Interviewer: The target is phosphoribosylglycinamide formyltransferase.

Its sequence is: MLSLVNAARAGRIPALPAVVIANVAGAQGLHAARDLGVPTAVVEHQASANRREHDGKVLEVLREHDADLVCLAGYMRLLSPAFIAAYPGRILNIHPSLLPAFPGPDAQRQALEHGVKISGCTVHFVDEQLDHGPVVAQAAVPVKDDDDEDLLSARILEAEHRLYAEVLRRYYLGHLVVSGRRVRIQEPADE

The starting minibinder is: MKLSKKVKKIWRKHDKETPSIDYINGKESEEDRKKIDEKYDEYVKELKKEDKIARFPIIDYNNR

Predicted starting complex, target first:
Amino acid sequence: MLSLVNAARAGRIPALPAVVIANVAGAQGLHAARDLGVPTAVVEHQASANRREHDGKVLEVLREHDADLVCLAGYMRLLSPAFIAAYPGRILNIHPSLLPAFPGPDAQRQALEHGVKISGCTVHFVDEQLDHGPVVAQAAVPVKDDDDEDLLSARILEAEHRLYAEVLRRYYLGHLVVSGRRVRIQEPADE
Amino acid sequence: MKLSKKVKKIWRKHDKETPSIDYINGKESEEDRKKIDEKYDEYVKELKKEDKIARFPIIDYNNR
Repeated sequence: MLSLVNAARAGRIPALPAVVIANVAGAQGLHAARDLGVPTAVVEHQASANRREHDGKVLEVLREHDADLVCLAGYMRLLSPAFIAAYPGRILNIHPSLLPAFPGPDAQRQALEHGVKISGCTVHFVDEQLDHGPVVAQAAVPVKDDDDEDLLSARILEAEHRLYAEVLRRYYLGHLVVSGRRVRIQEPADE
Repeated sequence: MKLSKKVKKIWRKHDKETPSIDYINGKESEEDRKKIDEKYDEYVKELKKEDKIARFPIIDYNNR
């Protein structure tokens, strides 16, 4: 969460961080986000009877903060149809693998167990299926012979932070052109 | 989302005036952090004069 806040503060993203939403009160970085002047909210799954109710509470927070794009991280659950309909084509997620490889939880562990030599991360738009929507950008990360899950995860995480910030920059500058499942980067003519 | 020409100009000035370091990963010096904080306050003040500024929430459920 703090990496995107820092990127925006440093002028790498032409947008303001509106709110940081976490699913647990003790989530790392909530205090630091508040110290940087970013509103925070906690919406715990256990306080909701189902996904629709949980998503409804999240949508209320998003509306209160005039959100125009949704940036997901570590979100391993399906979004309800109502959530997707509220932000059509405006929900991004980052996943710690080169999708379609290693979807779902523990992607770094899956990569190590499979023995790949190259993994990475993927920023993609979110649709009704987990880790499935159109890919915006990917970054390749080497898997080293002596990696364990922590070493690989840390190397991927540094790439994630840079990739997500770059995608947000491109998004807000109007450089992303979506056609079906293809997302192309096109710089508009000078203005 | 399409940013207005005026908002882009305000943002480009801020981007240009901010130190070029790897602050995305928290590796900046305290001096550079302080400079970013001061410049950011000015930048936000100028942006808030505009009717249509871009805002992005972060939903971080990563507790791993």

Designer: Every structure and effect here is predicted, and none rests on a binding measurement.

Interviewer: The first round is Tyr23→Asp, in a binder loop that rests on the target's Ala10. What happens?

Designer: It is predicted to bind worse, and no reliable pose emerges. A short, charged side chain probably covers alanine's methyl group less well than a ring does.

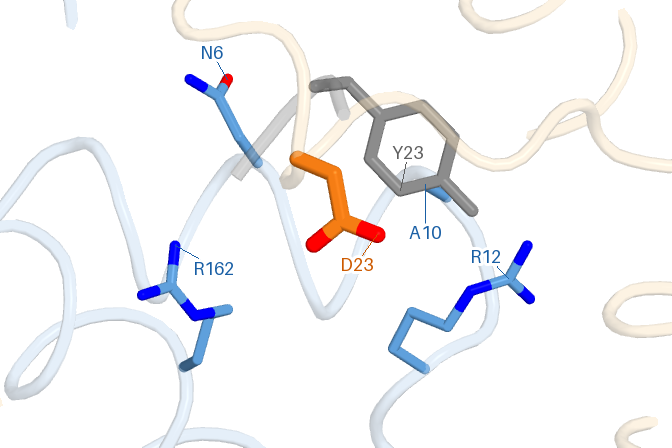
Tyr23→Asp overlaid on the earlier pose, with the old side chain gray, the new one orange, and target residues including Ala10 and Arg12 blue. These views use one predicted model apiece and draw its polar contacts as dashes; the text counts only contacts that most of the models share.

Interviewer: Next come Leu3→Val, Ile53→Arg and Ile59→Val. Leu3 touches target Pro14 and Tyr172, Ile53 grazes target Leu16, and Ile59, on the binder's strand, meets target Ile21, Val70, Leu72 and Tyr75.

Designer: The trio is inferior by the score and cannot be placed with confidence. Shortening two hydrophobic side chains may loosen the fit, but no mutation is isolated.

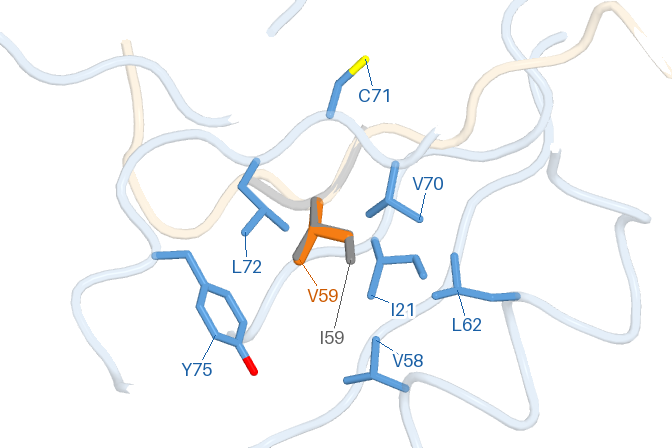
Ile59→Val among target Ile21, Val70, Leu72 and Tyr75.

Interviewer: What about Trp11→Phe, in the first helix? The tryptophan hydrogen-bonds to the backbone of target Gly11 and lies against Pro14 and Leu173.

Designer: Predicted binding is worse. Phenylalanine fits against the same patch but has no ring NH, which suggests that the hydrogen bond matters.

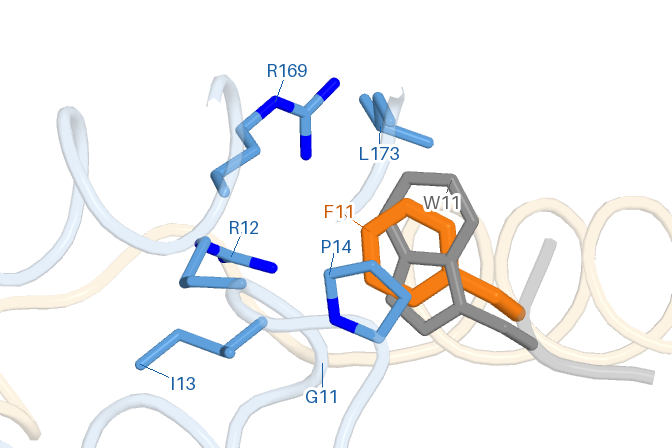
Trp11→Phe beside target Gly11, Pro14 and Leu173.

Interviewer: And Leu47→Ser, Ile59→Met and Asn62→Met? Leu47 touches target Leu16, Ile59 fills its hydrophobic site, and Asn62 skims target Ala73 and Gly74.

Designer: This variant is inferior by the score, with an uncertain pose. Polar serine and flexible methionine may both pack less well, though their effects cannot be separated.

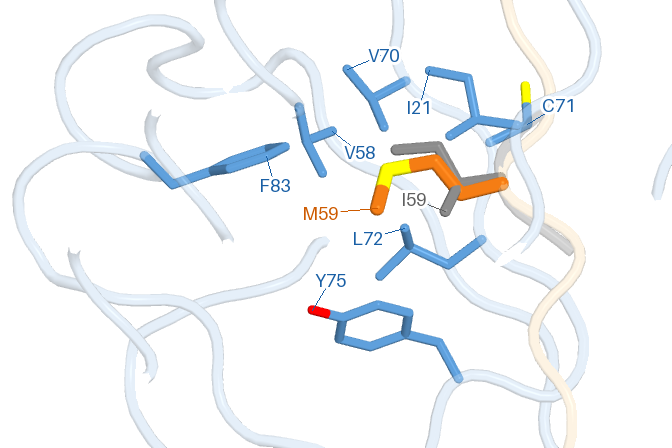
Ile59→Met among target Ile21, Val70, Leu72 and Phe83.

Interviewer: Asn25→Asp changes a loop residue just within reach of target Glu158, His161 and Arg162.

Designer: Predicted binding is about the same, so the starting design remains the incumbent. Aspartate only brushes target Glu158 and Arg162, probably too lightly to matter.

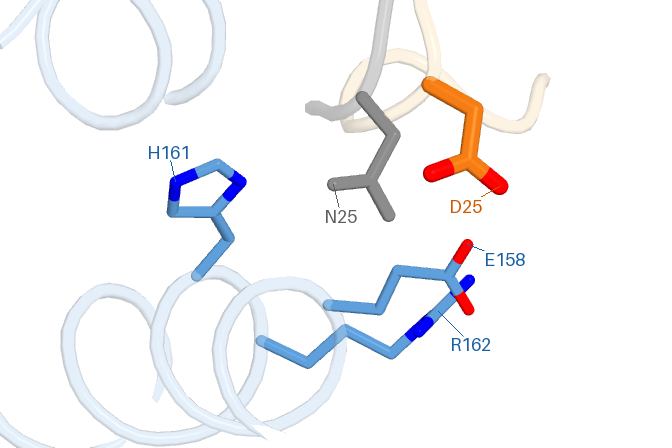
Asn25→Asp near target Glu158, His161 and Arg162.

Interviewer: How about Leu3→Pro, Asp37→His and Arg64→Val? Leu3 leans on target Pro14 and Tyr172, Asp37 forms a salt bridge with target Arg9, and Arg64 grazes target Asp106.

Designer: Together they are predicted to bind worse. There is no dependable pose to inspect, but removing the negative charge opposite target Arg9 is one plausible cost.

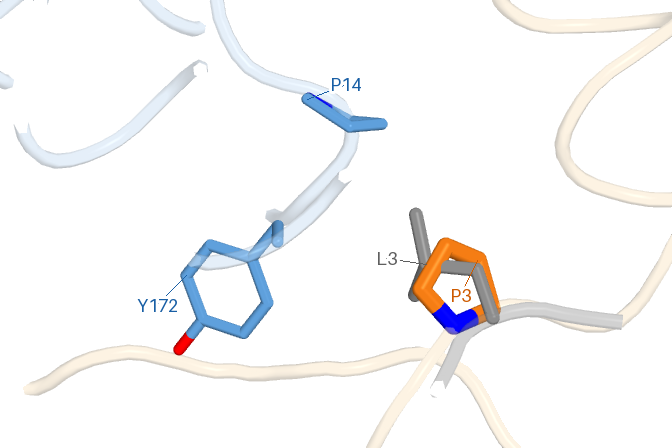
Leu3→Pro beside target Pro14 and Tyr172.

Interviewer: Pro57→Ala falls in the strand. The proline contacts target Leu62, Ala67, Leu69 and Val70, with a backbone hydrogen bond to Cys71.

Designer: It is far superior by the score and becomes the incumbent. Alanine gives up that packing, keeps the bond to target Cys71 and adds a backbone bond to Leu69. Proline has no amide hydrogen to donate, so alanine probably completes the pairing between binder and target strands.

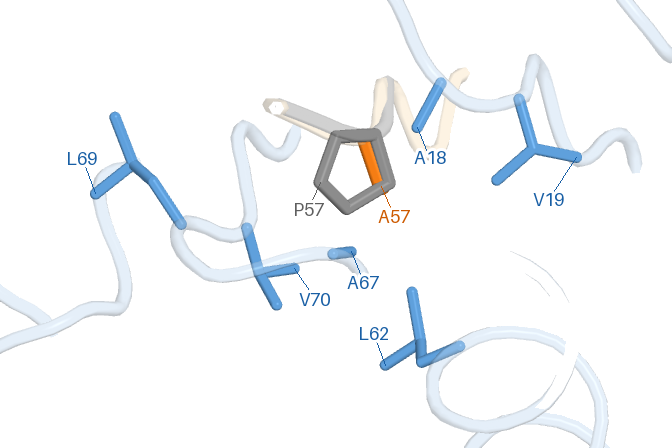
Pro57→Ala near target Leu62, Ala67, Leu69 and Val70.

Interviewer: On that background come Ile36→Glu, Asp37→Asn and Tyr61→Arg. Ile36 skims target Arg9 and Ala10, and Asp37 pairs with that arginine. Tyr61 touches target Ala22, Asn23, His45 and Tyr75 and hydrogen-bonds to His54.

Designer: Predicted binding is worse. The salt bridge becomes a hydrogen bond, while Arg61 loses the ring's contacts and sits near target Arg77. Repulsion between those positive charges may contribute.

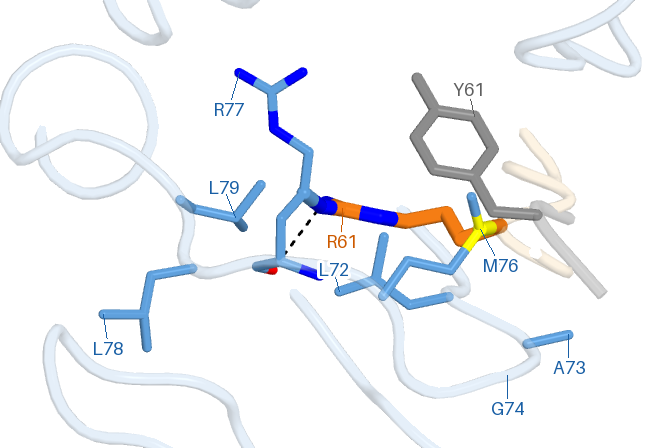
Tyr61→Arg near target Ala73 and Arg77.

Interviewer: What does Ala57→Leu do, where alanine holds target Leu69 and Cys71 through its backbone?

Designer: It is inferior by the score. Both bonds survive and leucine reaches target Val19, Ile21 and Leu62, but contacts elsewhere disappear, including binder Tyr61 with target His45. The extra bulk may shift how the binder sits.

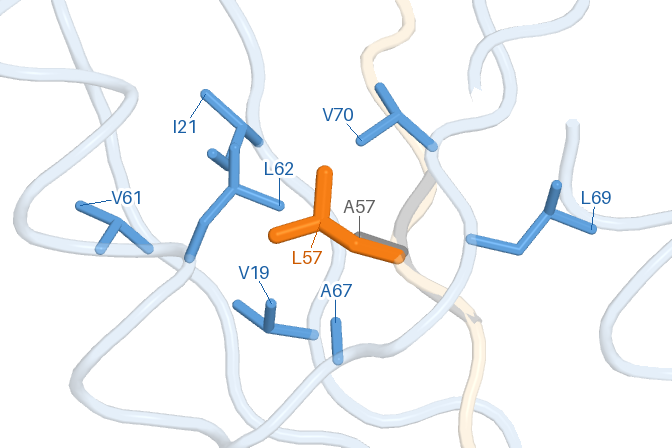
Ala57→Leu among target Val19, Ile21 and Leu62.

Interviewer: Now His14→Arg, Tyr40→Phe and Arg55→Gln. His14 bonds to the backbone of target Arg9 and touches Gly11. Tyr40 lies on target Arg9 and Leu16, and Arg55 meets target Ala18, Asp66 and Asp68.

Designer: The combination is predicted to bind worse. Most local contacts persist and Gln55 adds hydrogen bonds, but binder Asp15 loses its salt bridge to target Arg12. That indirect loss may outweigh the gains.

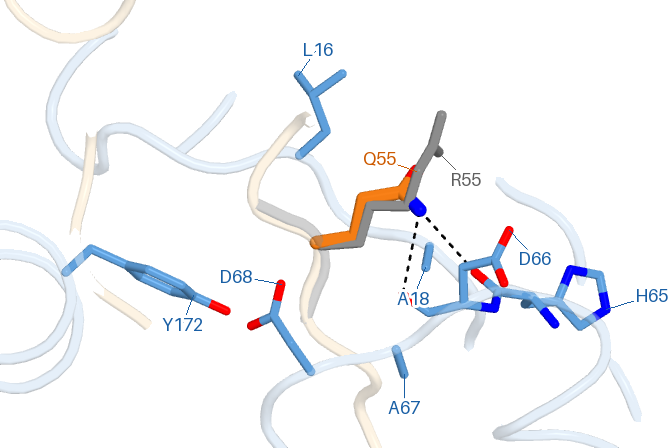
Arg55→Gln near target Ala18, His65, Asp66 and Asp68.

Interviewer: And Arg64→Asn, at the binder's tail, which hardly reaches target Gln28?

Designer: It is level by the score, and the incumbent stays. Asparagine merely brushes target Asn23, so this position seems peripheral.

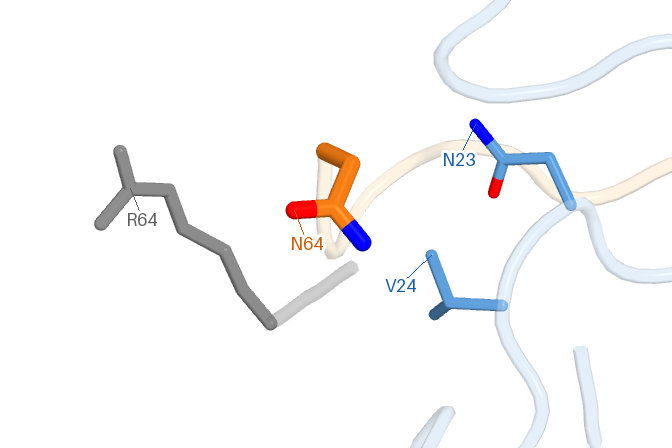
Arg64→Asn near target Asn23 and Val24, with the old binder overlaid on the new pose.

Interviewer: This round combines Trp11→Phe, Ile58→Val and Asn63→Gly. Trp11 bonds to target Gly11, Ile58 contacts target Leu4 and Val20, and Asn63 grazes target Asn23 and Val24.

Designer: By the score, it is inferior. The bond to target Gly11 goes again, and the shorter valine no longer reaches target Val20. Either loss could contribute.

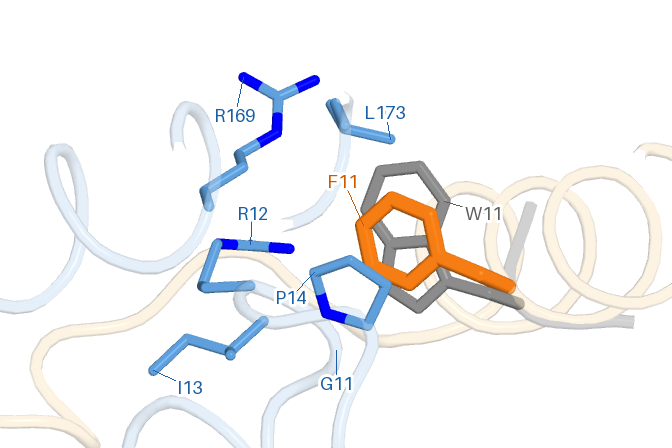
Trp11→Phe beside target Arg12, Ile13, Pro14 and Leu173.

Interviewer: What of Trp11→Asn, Tyr23→His and Phe56→Met? Trp11 covers target Ile13, Pro14 and Leu173, and Tyr23 covers target Asn6, Ala7, Ala10 and Arg12. Phe56 sits in a target pocket that includes Leu4, Leu16, Leu69, Leu168 and Tyr172.

Designer: Predicted binding is far worse, with no trustworthy pose. Replacing three large aromatic side chains probably strips away much hydrophobic contact, though each one's share is unknown.

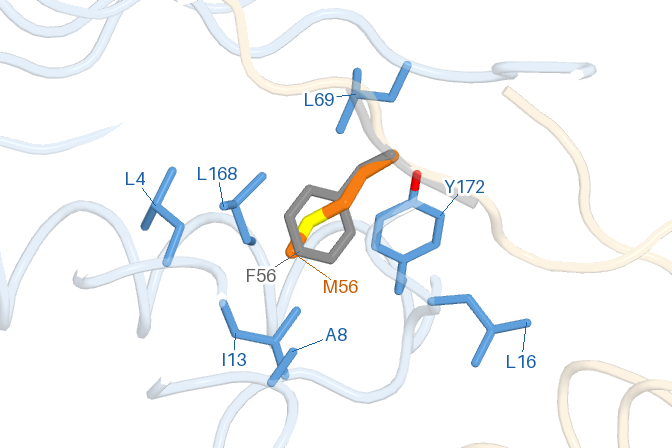
Phe56→Met among target Leu4, Leu16, Leu168 and Tyr172.

Interviewer: Tyr43→Arg alters a second-helix residue that only skirts target Ile13 through Leu16.

Designer: It is far inferior by the score. Arginine makes no lasting target contact, and binder Trp11 shifts from target Gly11 and Leu173 toward Ala15 and Leu16. The tyrosine may therefore act as a brace for the tryptophan.

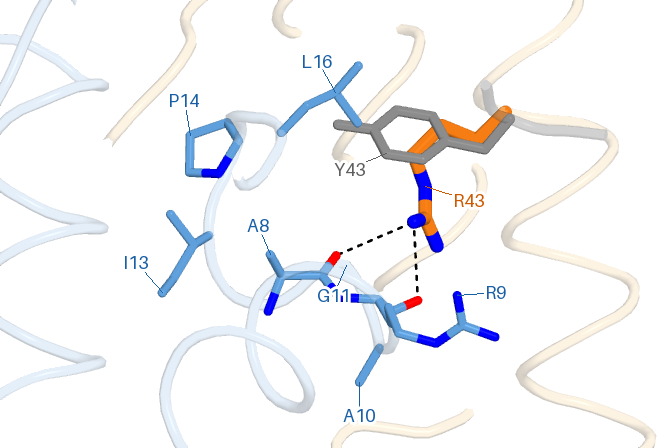
Tyr43→Arg near target Ile13, Pro14 and Leu16.

Interviewer: Next are Thr18→Trp, Asp60→Met and Tyr61→Val. Thr18 touches target Ala10, Asp60 bonds to the backbone of target Met1, and Tyr61 bonds to target His54 and Ala73.

Designer: This design is predicted to bind worse. Trp18 adds contact with target Arg9, and Met60 with target Val20, Asn23 and Gly29, but the bonds you mention vanish. The new contacts apparently fail to compensate.

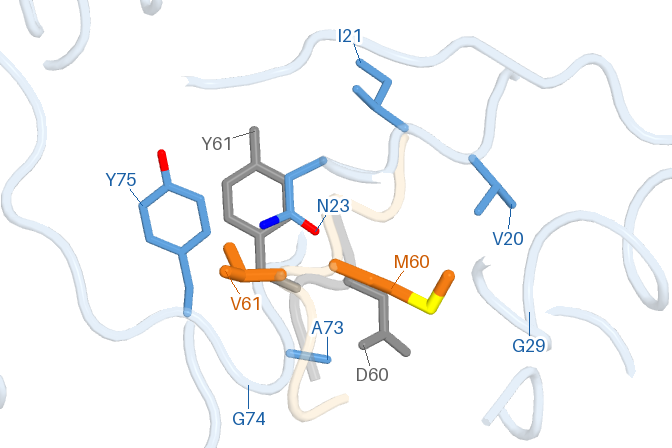
Tyr61→Val and Asp60→Met near target Val20, Asn23, Gly29 and Tyr75.

Interviewer: And Trp11→Tyr, Phe56→Gln and Asn63→Gly? Trp11 has its bond to target Gly11, Phe56 fills its pocket, and Asn63 skims target Asn23.

Designer: They are far inferior by the score. Tyr11 keeps the packing but loses the bond. Gln56 retains its backbone pairing, yet its side chain meets only target Ala15. A polar amide likely suits that oily pocket poorly, although it is not tested alone.

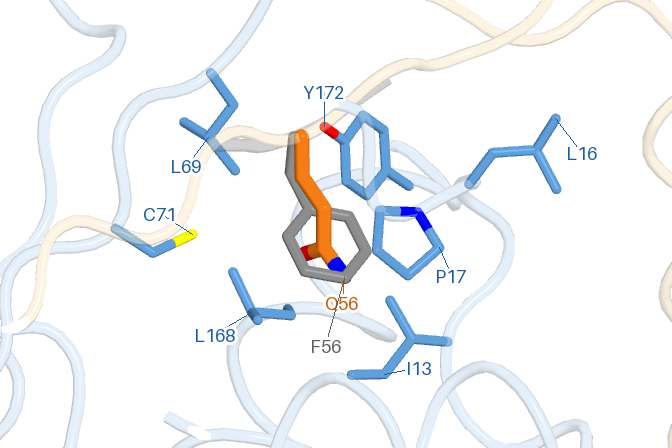
Phe56→Gln among target Leu16, Leu69, Leu168 and Tyr172.

Interviewer: What about Pro19→Ser, Asn25→Asp and Lys35→Tyr? Pro19 grazes target Arg12, Asn25 now hydrogen-bonds to target Glu158, and Lys35 has no stable target contact.

Designer: The set is predicted to bind better and becomes the incumbent. Asp25 bonds to target His161, despite lying near the like-charged Glu158. Ser19 still only grazes the target, and Tyr35 makes no lasting contact. Binder Thr18 trades packing on target Ala10 for a bond to its backbone, and binder Ile36 settles against that alanine. The loop may be adjusting, but no mutation earns sole credit, and Asn25→Asp alone is neutral in the starting design.

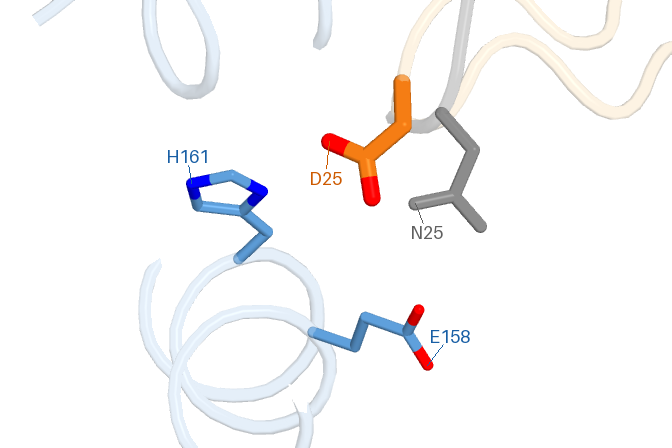
Asn25→Asp beside target Glu158 and His161.

Interviewer: Which design is best overall?

Designer: The one carrying Pro19→Ser, Asn25→Asp, Lys35→Tyr and Pro57→Ala. It is predicted to bind far better than the start, with a confidently modelled interface.

Its sequence is: MKLSKKVKKIWRKHDKETSSIDYIDGKESEEDRKYIDEKYDEYVKELKKEDKIARFAIIDYNNR

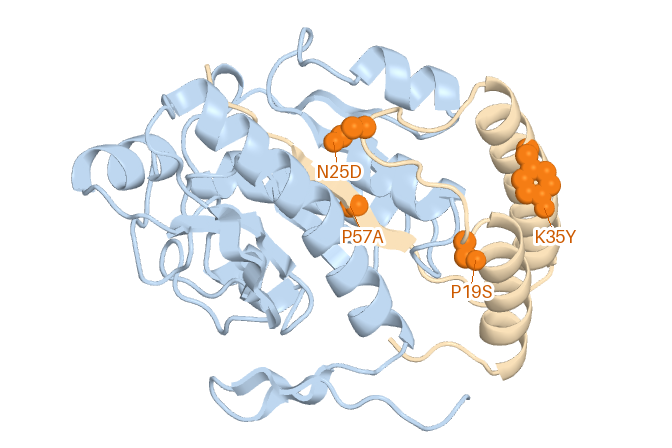
The final complex, with the target pale blue, the binder pale orange, and side chains that differ from the start as orange spheres.

Interviewer: What does this target want from a binder?

Designer: The predictions favor a binder strand, residues 55 to 60, whose backbone pairs with the target on both sides. Position 57 does best small and able to donate a backbone hydrogen bond. Around it they favor aromatic Phe56, hydrophobic Ile58 and Ile59, and Tyr61 for both ring packing and hydrogen bonding, though that evidence comes from combined mutations.

Elsewhere on the binder, they favor Trp11 with its ring NH, Tyr43 as its likely support, aromatic Tyr23, and acidic residues at 15 and 37 facing target Arg12 and Arg9. They disfavor proline or bulk at 57, a polar side chain at 56, and charged replacements for the tyrosines at 23, 43 and 61, even where the ring scarcely meets the target.